Editing an antibody Fv against small ubiquitin-related modifier

The target was small ubiquitin-related modifier from Lophotrochozoa: MTDKETKDVKPNTDHVNLRVSNQDGSSVTFKIKKHASLKKLMNAYCAREGIDMNAVKFRFDGVPLNPEDTAADLNMEDDDTIDVFQNQTGGGLVEAC

The starting Fv, numbered sequentially along each chain, was: VH: QVQLKQSGAELMKPGASVKISCKATGYVNKFSATEWVKQRPGHGLEWIGEIWHKTGEINYNEKFKGKATLTADTSSNTAYMQLSSLTSEDSAVYYCARTKVIKLSGKLIIFWAFWGQGTSVTVSS VL: DIQLTQSPASLSASVGETVTITCRASGNIGNSLAWYQQKQGKSPQLLVYNANNLADGVPSRFSGSGSGTQYSLKINSLQPEDFGNYYCQHYGPFTATFGGGTKLELK

Nothing was measured experimentally; all structures and binding effects were computational predictions.

The first mutant had isoleucine in place of VH Phe31 and glutamate in place of both VH Trp52 and Leu108. Predicted binding was greatly reduced from the starting reference. The original side chains had covered target Phe60, Val63, Pro64 and Leu74, a nonpolar surface probably ill suited to carboxylates, but no reliable pose emerged to confirm this.

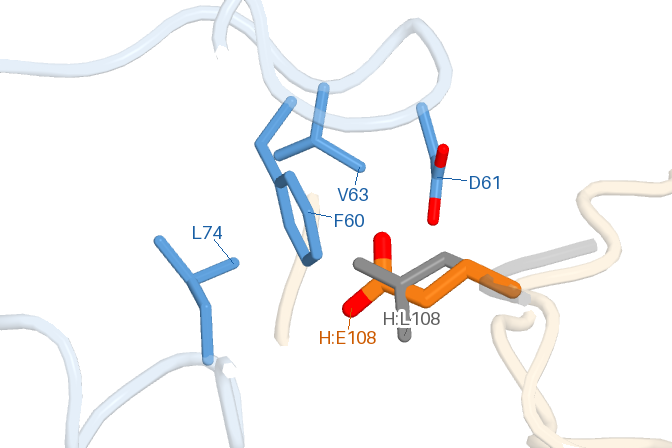
Glutamate (orange) in place of VH Leu108 (gray), overlaid on the reference pose near target Phe60 and Asp61 (blue). Throughout, dashed lines are the polar contacts of just the one model drawn; the text counts only contacts that most of the models share.

Arginine in place of VH Lys54, tyrosine in place of VH Leu108 and asparagine in place of VL Ser32 were expected to enhance affinity. Lysine had formed a salt bridge with target Asp69, whereas arginine's broader charged group reached Asp73 too. Tyrosine kept leucine's contacts with target Phe60 and Asp61, while also packing against Leu74 and hydrogen-bonding to its backbone. Either gain could have mattered; VL position 32 made no lasting contact. This mutant became the reference.

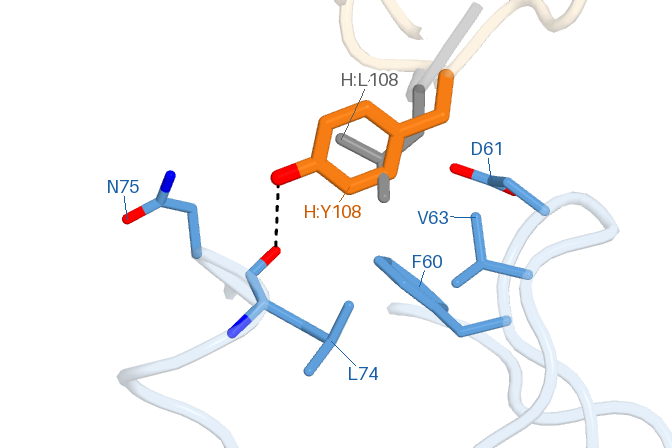
Tyrosine in place of VH Leu108, near target Phe60, Asp61 and Leu74.

With glycine in place of VH Phe31, serine in place of VH Arg54 and proline in place of VH Ile110, predicted binding was sharply reduced. Packing against target Gly62, Val63 and Leu74 largely vanished, both of arginine's salt bridges disappeared, and the pose shifted.

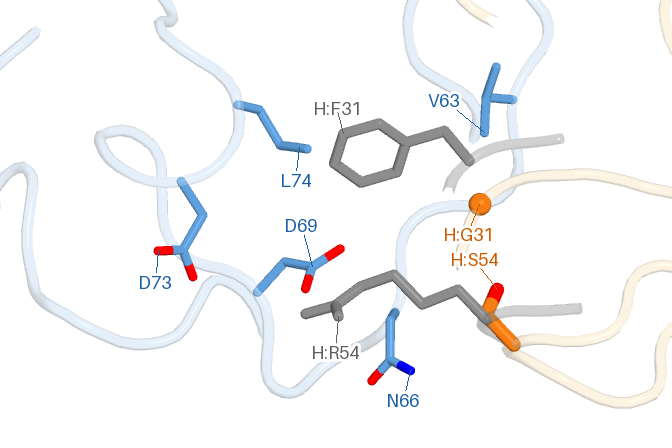
Serine and glycine in place of VH Arg54 and Phe31, near target Val63 and Asp69.

Tyrosine in place of VH Phe31 and valine in place of VL Phe94 were together expected to hurt considerably. Tyrosine added a hydrogen bond to target Asp69, although VH Arg54 lost target Asp73. Valine seemed too short to replace the ring that had lain against target Lys57, Arg59 and Phe85.

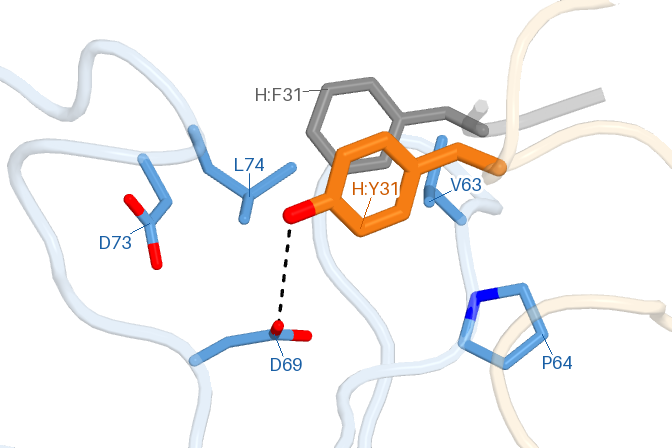
Tyrosine in place of VH Phe31, near target Val63, Asp69 and Leu74.

The next mutant put tyrosine in place of both VH Arg54 and Asn59, and predicted binding was much reduced. Neutral VH Tyr54 hydrogen-bonded to target Asp69 but could not reproduce two salt bridges, while VH position 59 remained peripheral. VH Glu57 also lost its bridge to target Arg59.

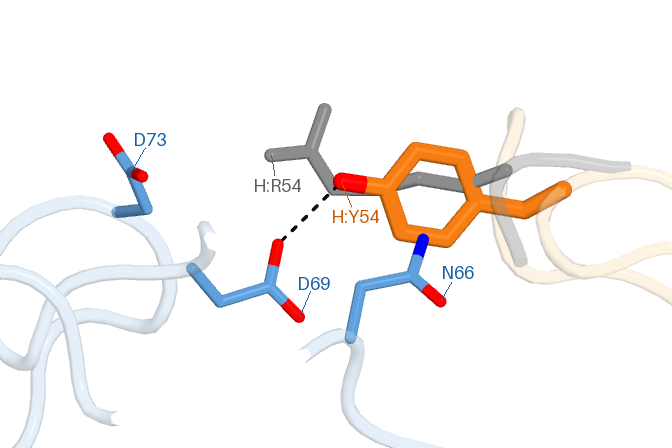
Tyrosine in place of VH Arg54, near target Asp69 and Asp73.

Tryptophan in place of VH Asn59 with arginine in place of VH Tyr108 was expected to reduce affinity greatly. Arginine paired with target Asp61 but gave up tyrosine's contacts with Leu74, and tryptophan only grazed target Arg59. The binder moved, and the new salt bridge apparently failed to compensate.

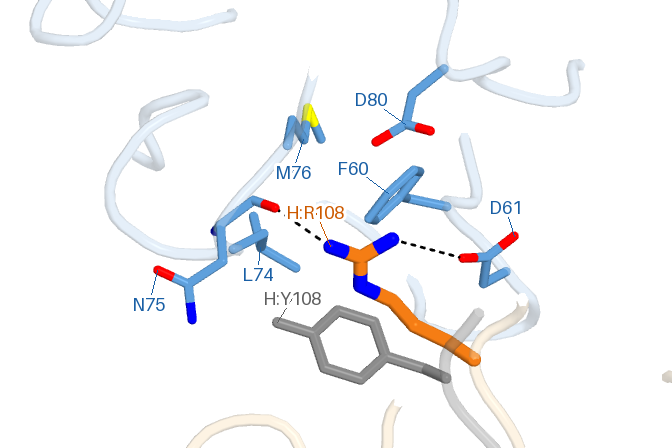
Arginine in place of VH Tyr108, near target Asp61 and Leu74.

Serine in place of VH Arg54 and leucine in place of VH Ile110 left predicted binding much reduced. Leucine moved the packing from target Gly62 to Val63. Serine made a backbone hydrogen bond to target Asn66, but losing the bridges to Asp69 and Asp73 plausibly outweighed it.

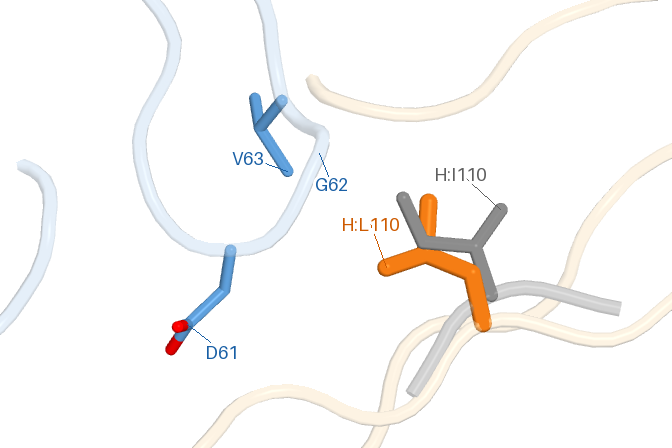
Leucine in place of VH Ile110, near target Gly62 and Val63.

Another mutant combined serine, leucine and arginine in place of VH Thr55, Gly106 and Tyr108, respectively, with isoleucine in place of VL Phe94. It was expected to hurt badly. Two aromatic rings that had rested on the target were gone, but the pose was too uncertain to assign new contacts.

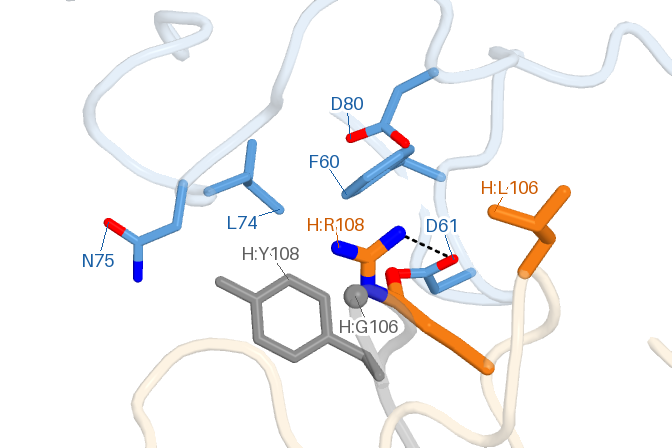
Arginine and leucine in place of VH Tyr108 and Gly106, near target Phe60 and Asp61.

Histidine, isoleucine, tryptophan and asparagine in place of VH Phe31, Trp52, Glu57 and Lys103, respectively, were expected to reduce affinity severely. No dependable pose was found. The edits removed aromatic packing against target Val63 and Pro64, along with the negative charge that had complemented target Arg59.

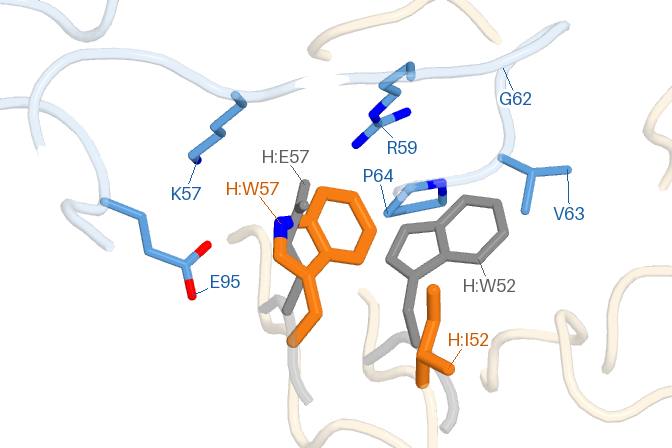
Tryptophan and isoleucine in place of VH Glu57 and Trp52, overlaid on the reference pose near target Arg59 and Pro64.

With phenylalanine in place of VH Tyr108 and tyrosine in place of VL Phe94, predicted binding was greatly reduced. Phenylalanine lacked the hydroxyl to bond with the target Leu74 backbone, while VL Tyr94 exchanged target Lys57 for Gln88. The pose shifted and VH Arg54 lost target Asp73, suggesting that even conservative edits could unsettle this interface.

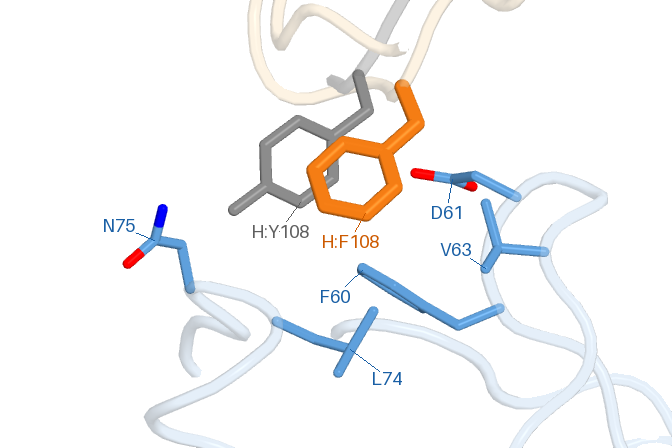
Phenylalanine in place of VH Tyr108, near target Phe60 and Leu74.

Proline in place of VH Arg54, phenylalanine in place of VH Tyr108 and tryptophan in place of VL Phe94 were expected to hurt substantially. The binder could not be placed reliably. Proline could form no salt bridges, phenylalanine again lacked the hydroxyl, and tryptophan may have been too bulky beside target Arg59.

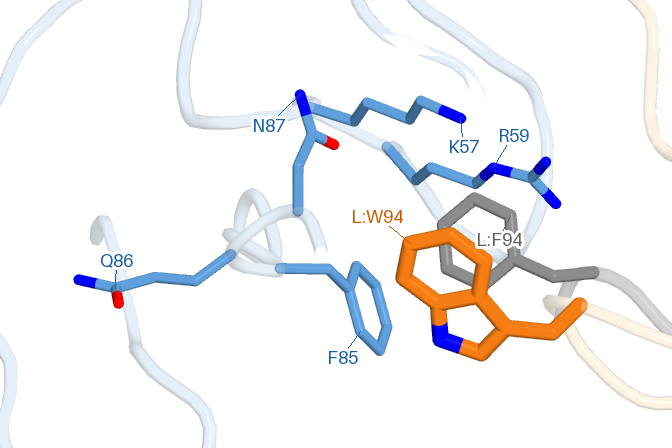
Tryptophan in place of VL Phe94, overlaid on the reference pose near target Arg59 and Phe85.

Lysine, aspartate and alanine in place of VH Arg54, Asn59 and Tyr108, respectively, sharply reduced predicted binding. Aspartate gained a salt bridge to target Lys57, but in the altered pose the restored lysine had no stable partner. Alanine still touched target Asp61 but left Phe60 and Leu74.

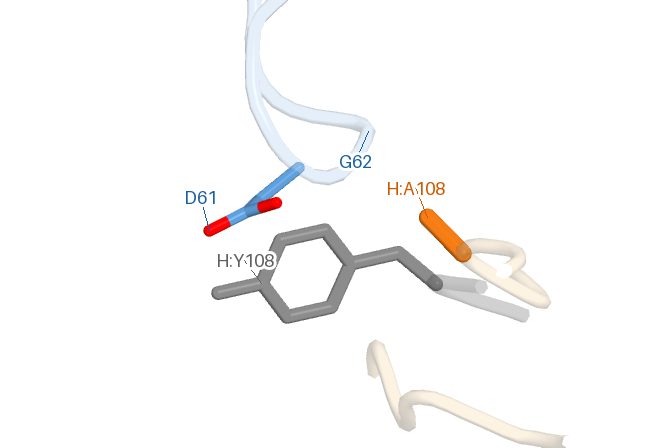
Alanine in place of VH Tyr108, near target Asp61 and Gly62, with the reference overlaid on the new pose.

Aspartate in place of VH Trp52 and glutamine in place of VH Ile110 were expected to reduce affinity markedly. The old side chains had packed against target Pro64 and Gly62. Polar replacements probably suited that stretch poorly, though their contacts could not be modelled with confidence.

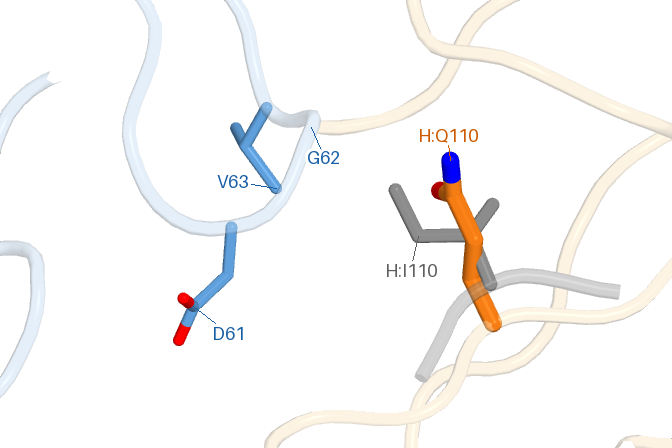
Glutamine in place of VH Ile110, overlaid on the reference pose near target Gly62 and Val63.

For isoleucine in place of VH Glu57 and glutamine in place of VH Tyr108, predicted binding was greatly reduced. The pose was unresolved, but the likely costs were the salt bridge to target Arg59 and the ring against Phe60 and Leu74.

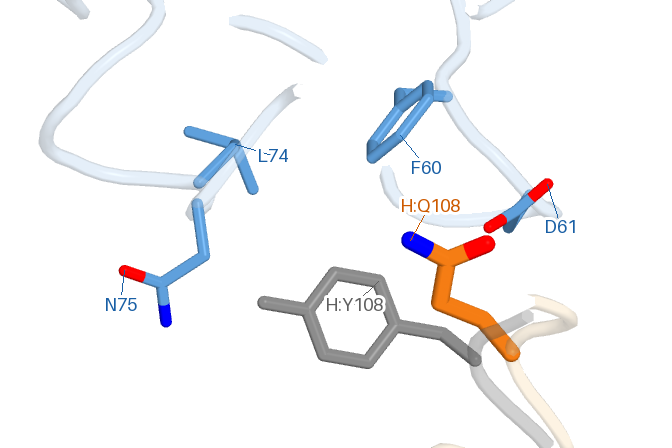
Glutamine in place of VH Tyr108, overlaid on the reference pose near target Phe60 and Leu74.

Tyrosine in place of VH Phe31, now with serine in place of VL Tyr91, was expected to help. The ring stayed against target Val63 and Leu74 and added a hydrogen bond to Asp69, while VH Arg54 traded its bridge to target Asp73 for packing against Asn66. VL position 91 had no persistent contact, though an indirect effect remained possible. The result pointed to VL Val94 as the likelier liability in the earlier VH Tyr31 mutant. Both edits entered the reference.

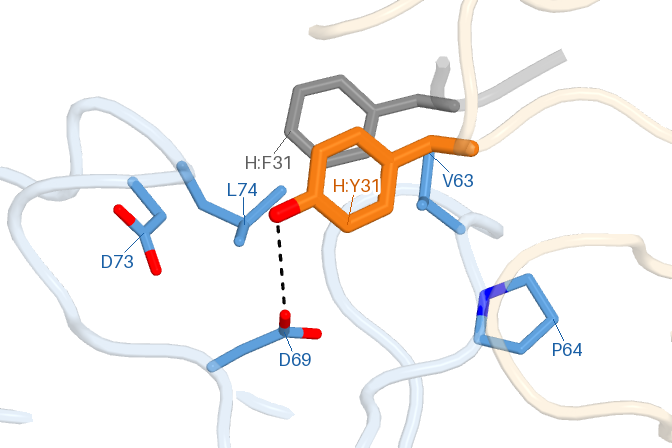
Tyrosine in place of VH Phe31, near target Val63, Asp69 and Asp73.

Threonine in place of both VH Tyr31 and Tyr108, serine in place of VH Thr55 and asparagine in place of VL Phe94 were expected to hurt severely. No trustworthy pose remained. Small polar side chains presumably could not cover target Val63, Phe60 and Phe85 as the three rings had.

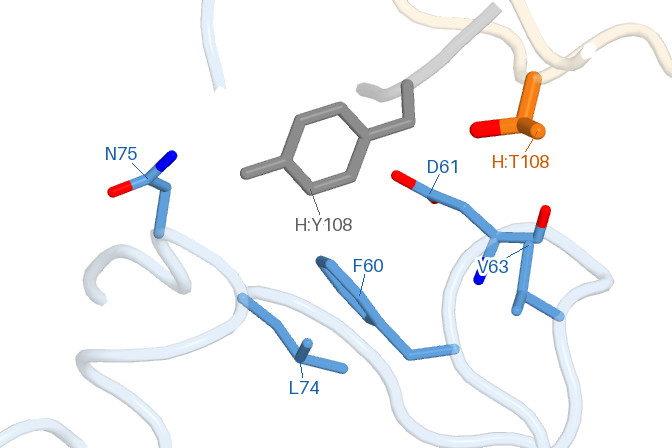
Threonine in place of VH Tyr108, near target Phe60 and Leu74.

With proline in place of VH Gly106, tryptophan in place of VH Tyr108 and alanine in place of VL Pro93, predicted binding was much reduced. Contacts at all three positions were unchanged and did not explain the result. Adding one proline and removing another might have disturbed the loops' preferred shapes.

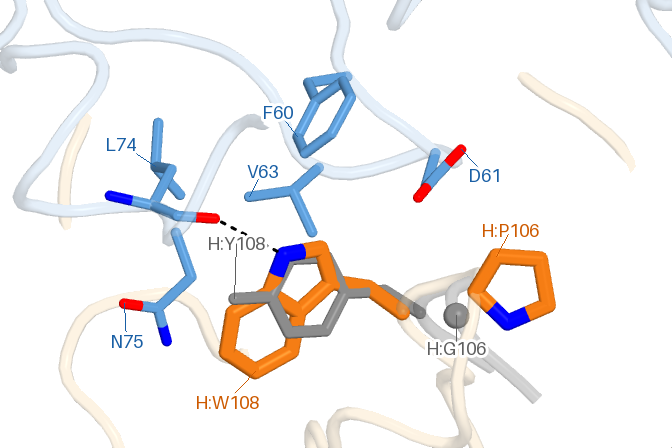
Tryptophan and proline in place of VH Tyr108 and Gly106, near target Asp61 and Leu74.

Glutamine, lysine, arginine and isoleucine in place of VH Val101, Gly106, Lys107 and Phe111, respectively, were expected to enhance affinity. The longer glutamine packed against target Val63, which valine had only brushed, and VH Trp52 gained the same contact. VH Lys106 and Arg107 merely skimmed target Asp80 and Asp61, and VH position 111 still had no stable contact. Better coverage of target Val63 may have helped, but the contacts were an incomplete explanation, since VH position 107 lost its salt bridge and VH Tyr108 lost target Leu74. All four edits were kept.

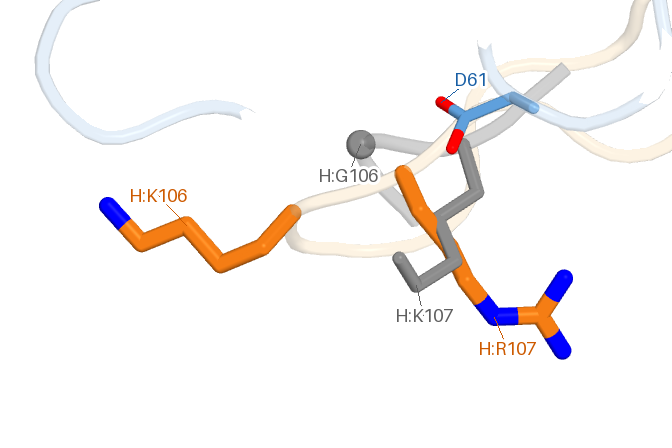
Arginine and lysine in place of VH Lys107 and Gly106, near target Asp61.

That mutant was the best overall, with predicted binding greatly improved over the start. It carried VH Tyr31, Arg54, Gln101, Lys106, Arg107, Tyr108 and Ile111, plus VL Asn32 and Ser91.

Its sequence was: VH: QVQLKQSGAELMKPGASVKISCKATGYVNKYSATEWVKQRPGHGLEWIGEIWHRTGEINYNEKFKGKATLTADTSSNTAYMQLSSLTSEDSAVYYCARTKQIKLSKRYIIIWAFWGQGTSVTVSS VL: DIQLTQSPASLSASVGETVTITCRASGNIGNNLAWYQQKQGKSPQLLVYNANNLADGVPSRFSGSGSGTQYSLKINSLQPEDFGNYYCQHSGPFTATFGGGTKLELK

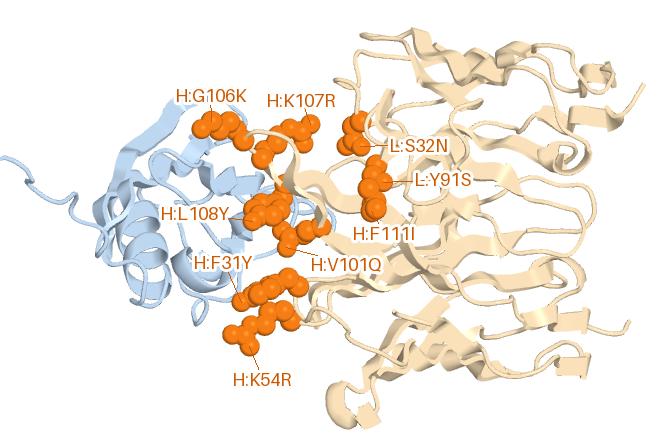
The final complex, with the target pale blue, the binder pale orange and side chains differing from the start as orange spheres.

Because every mutant combined edits, individual preferences remained inferences. The predictions favored broad coverage of the target stretch from Phe60 to Pro64, using rings at VH Tyr31, Trp52 and Tyr108, supported by VH Thr55, Gln101 and nonpolar Ile110. They also favored phenylalanine at VL position 94 against target Lys57, Arg59 and Phe85, with VL Pro93 beside it. Around this packing, they favored complementary polar groups: VH Arg54 and the VH Tyr31 hydroxyl at target Asp69, VH Glu57 at target Lys57 and Arg59, and VH Lys103 at target Glu77.

The predictions disfavored combinations that replaced the contacting rings with small or charged side chains, or removed the charge at VH position 54 or 57. Even exchanging VH Tyr108 or VL Phe94 for another aromatic residue was expected to hurt in every combination tried.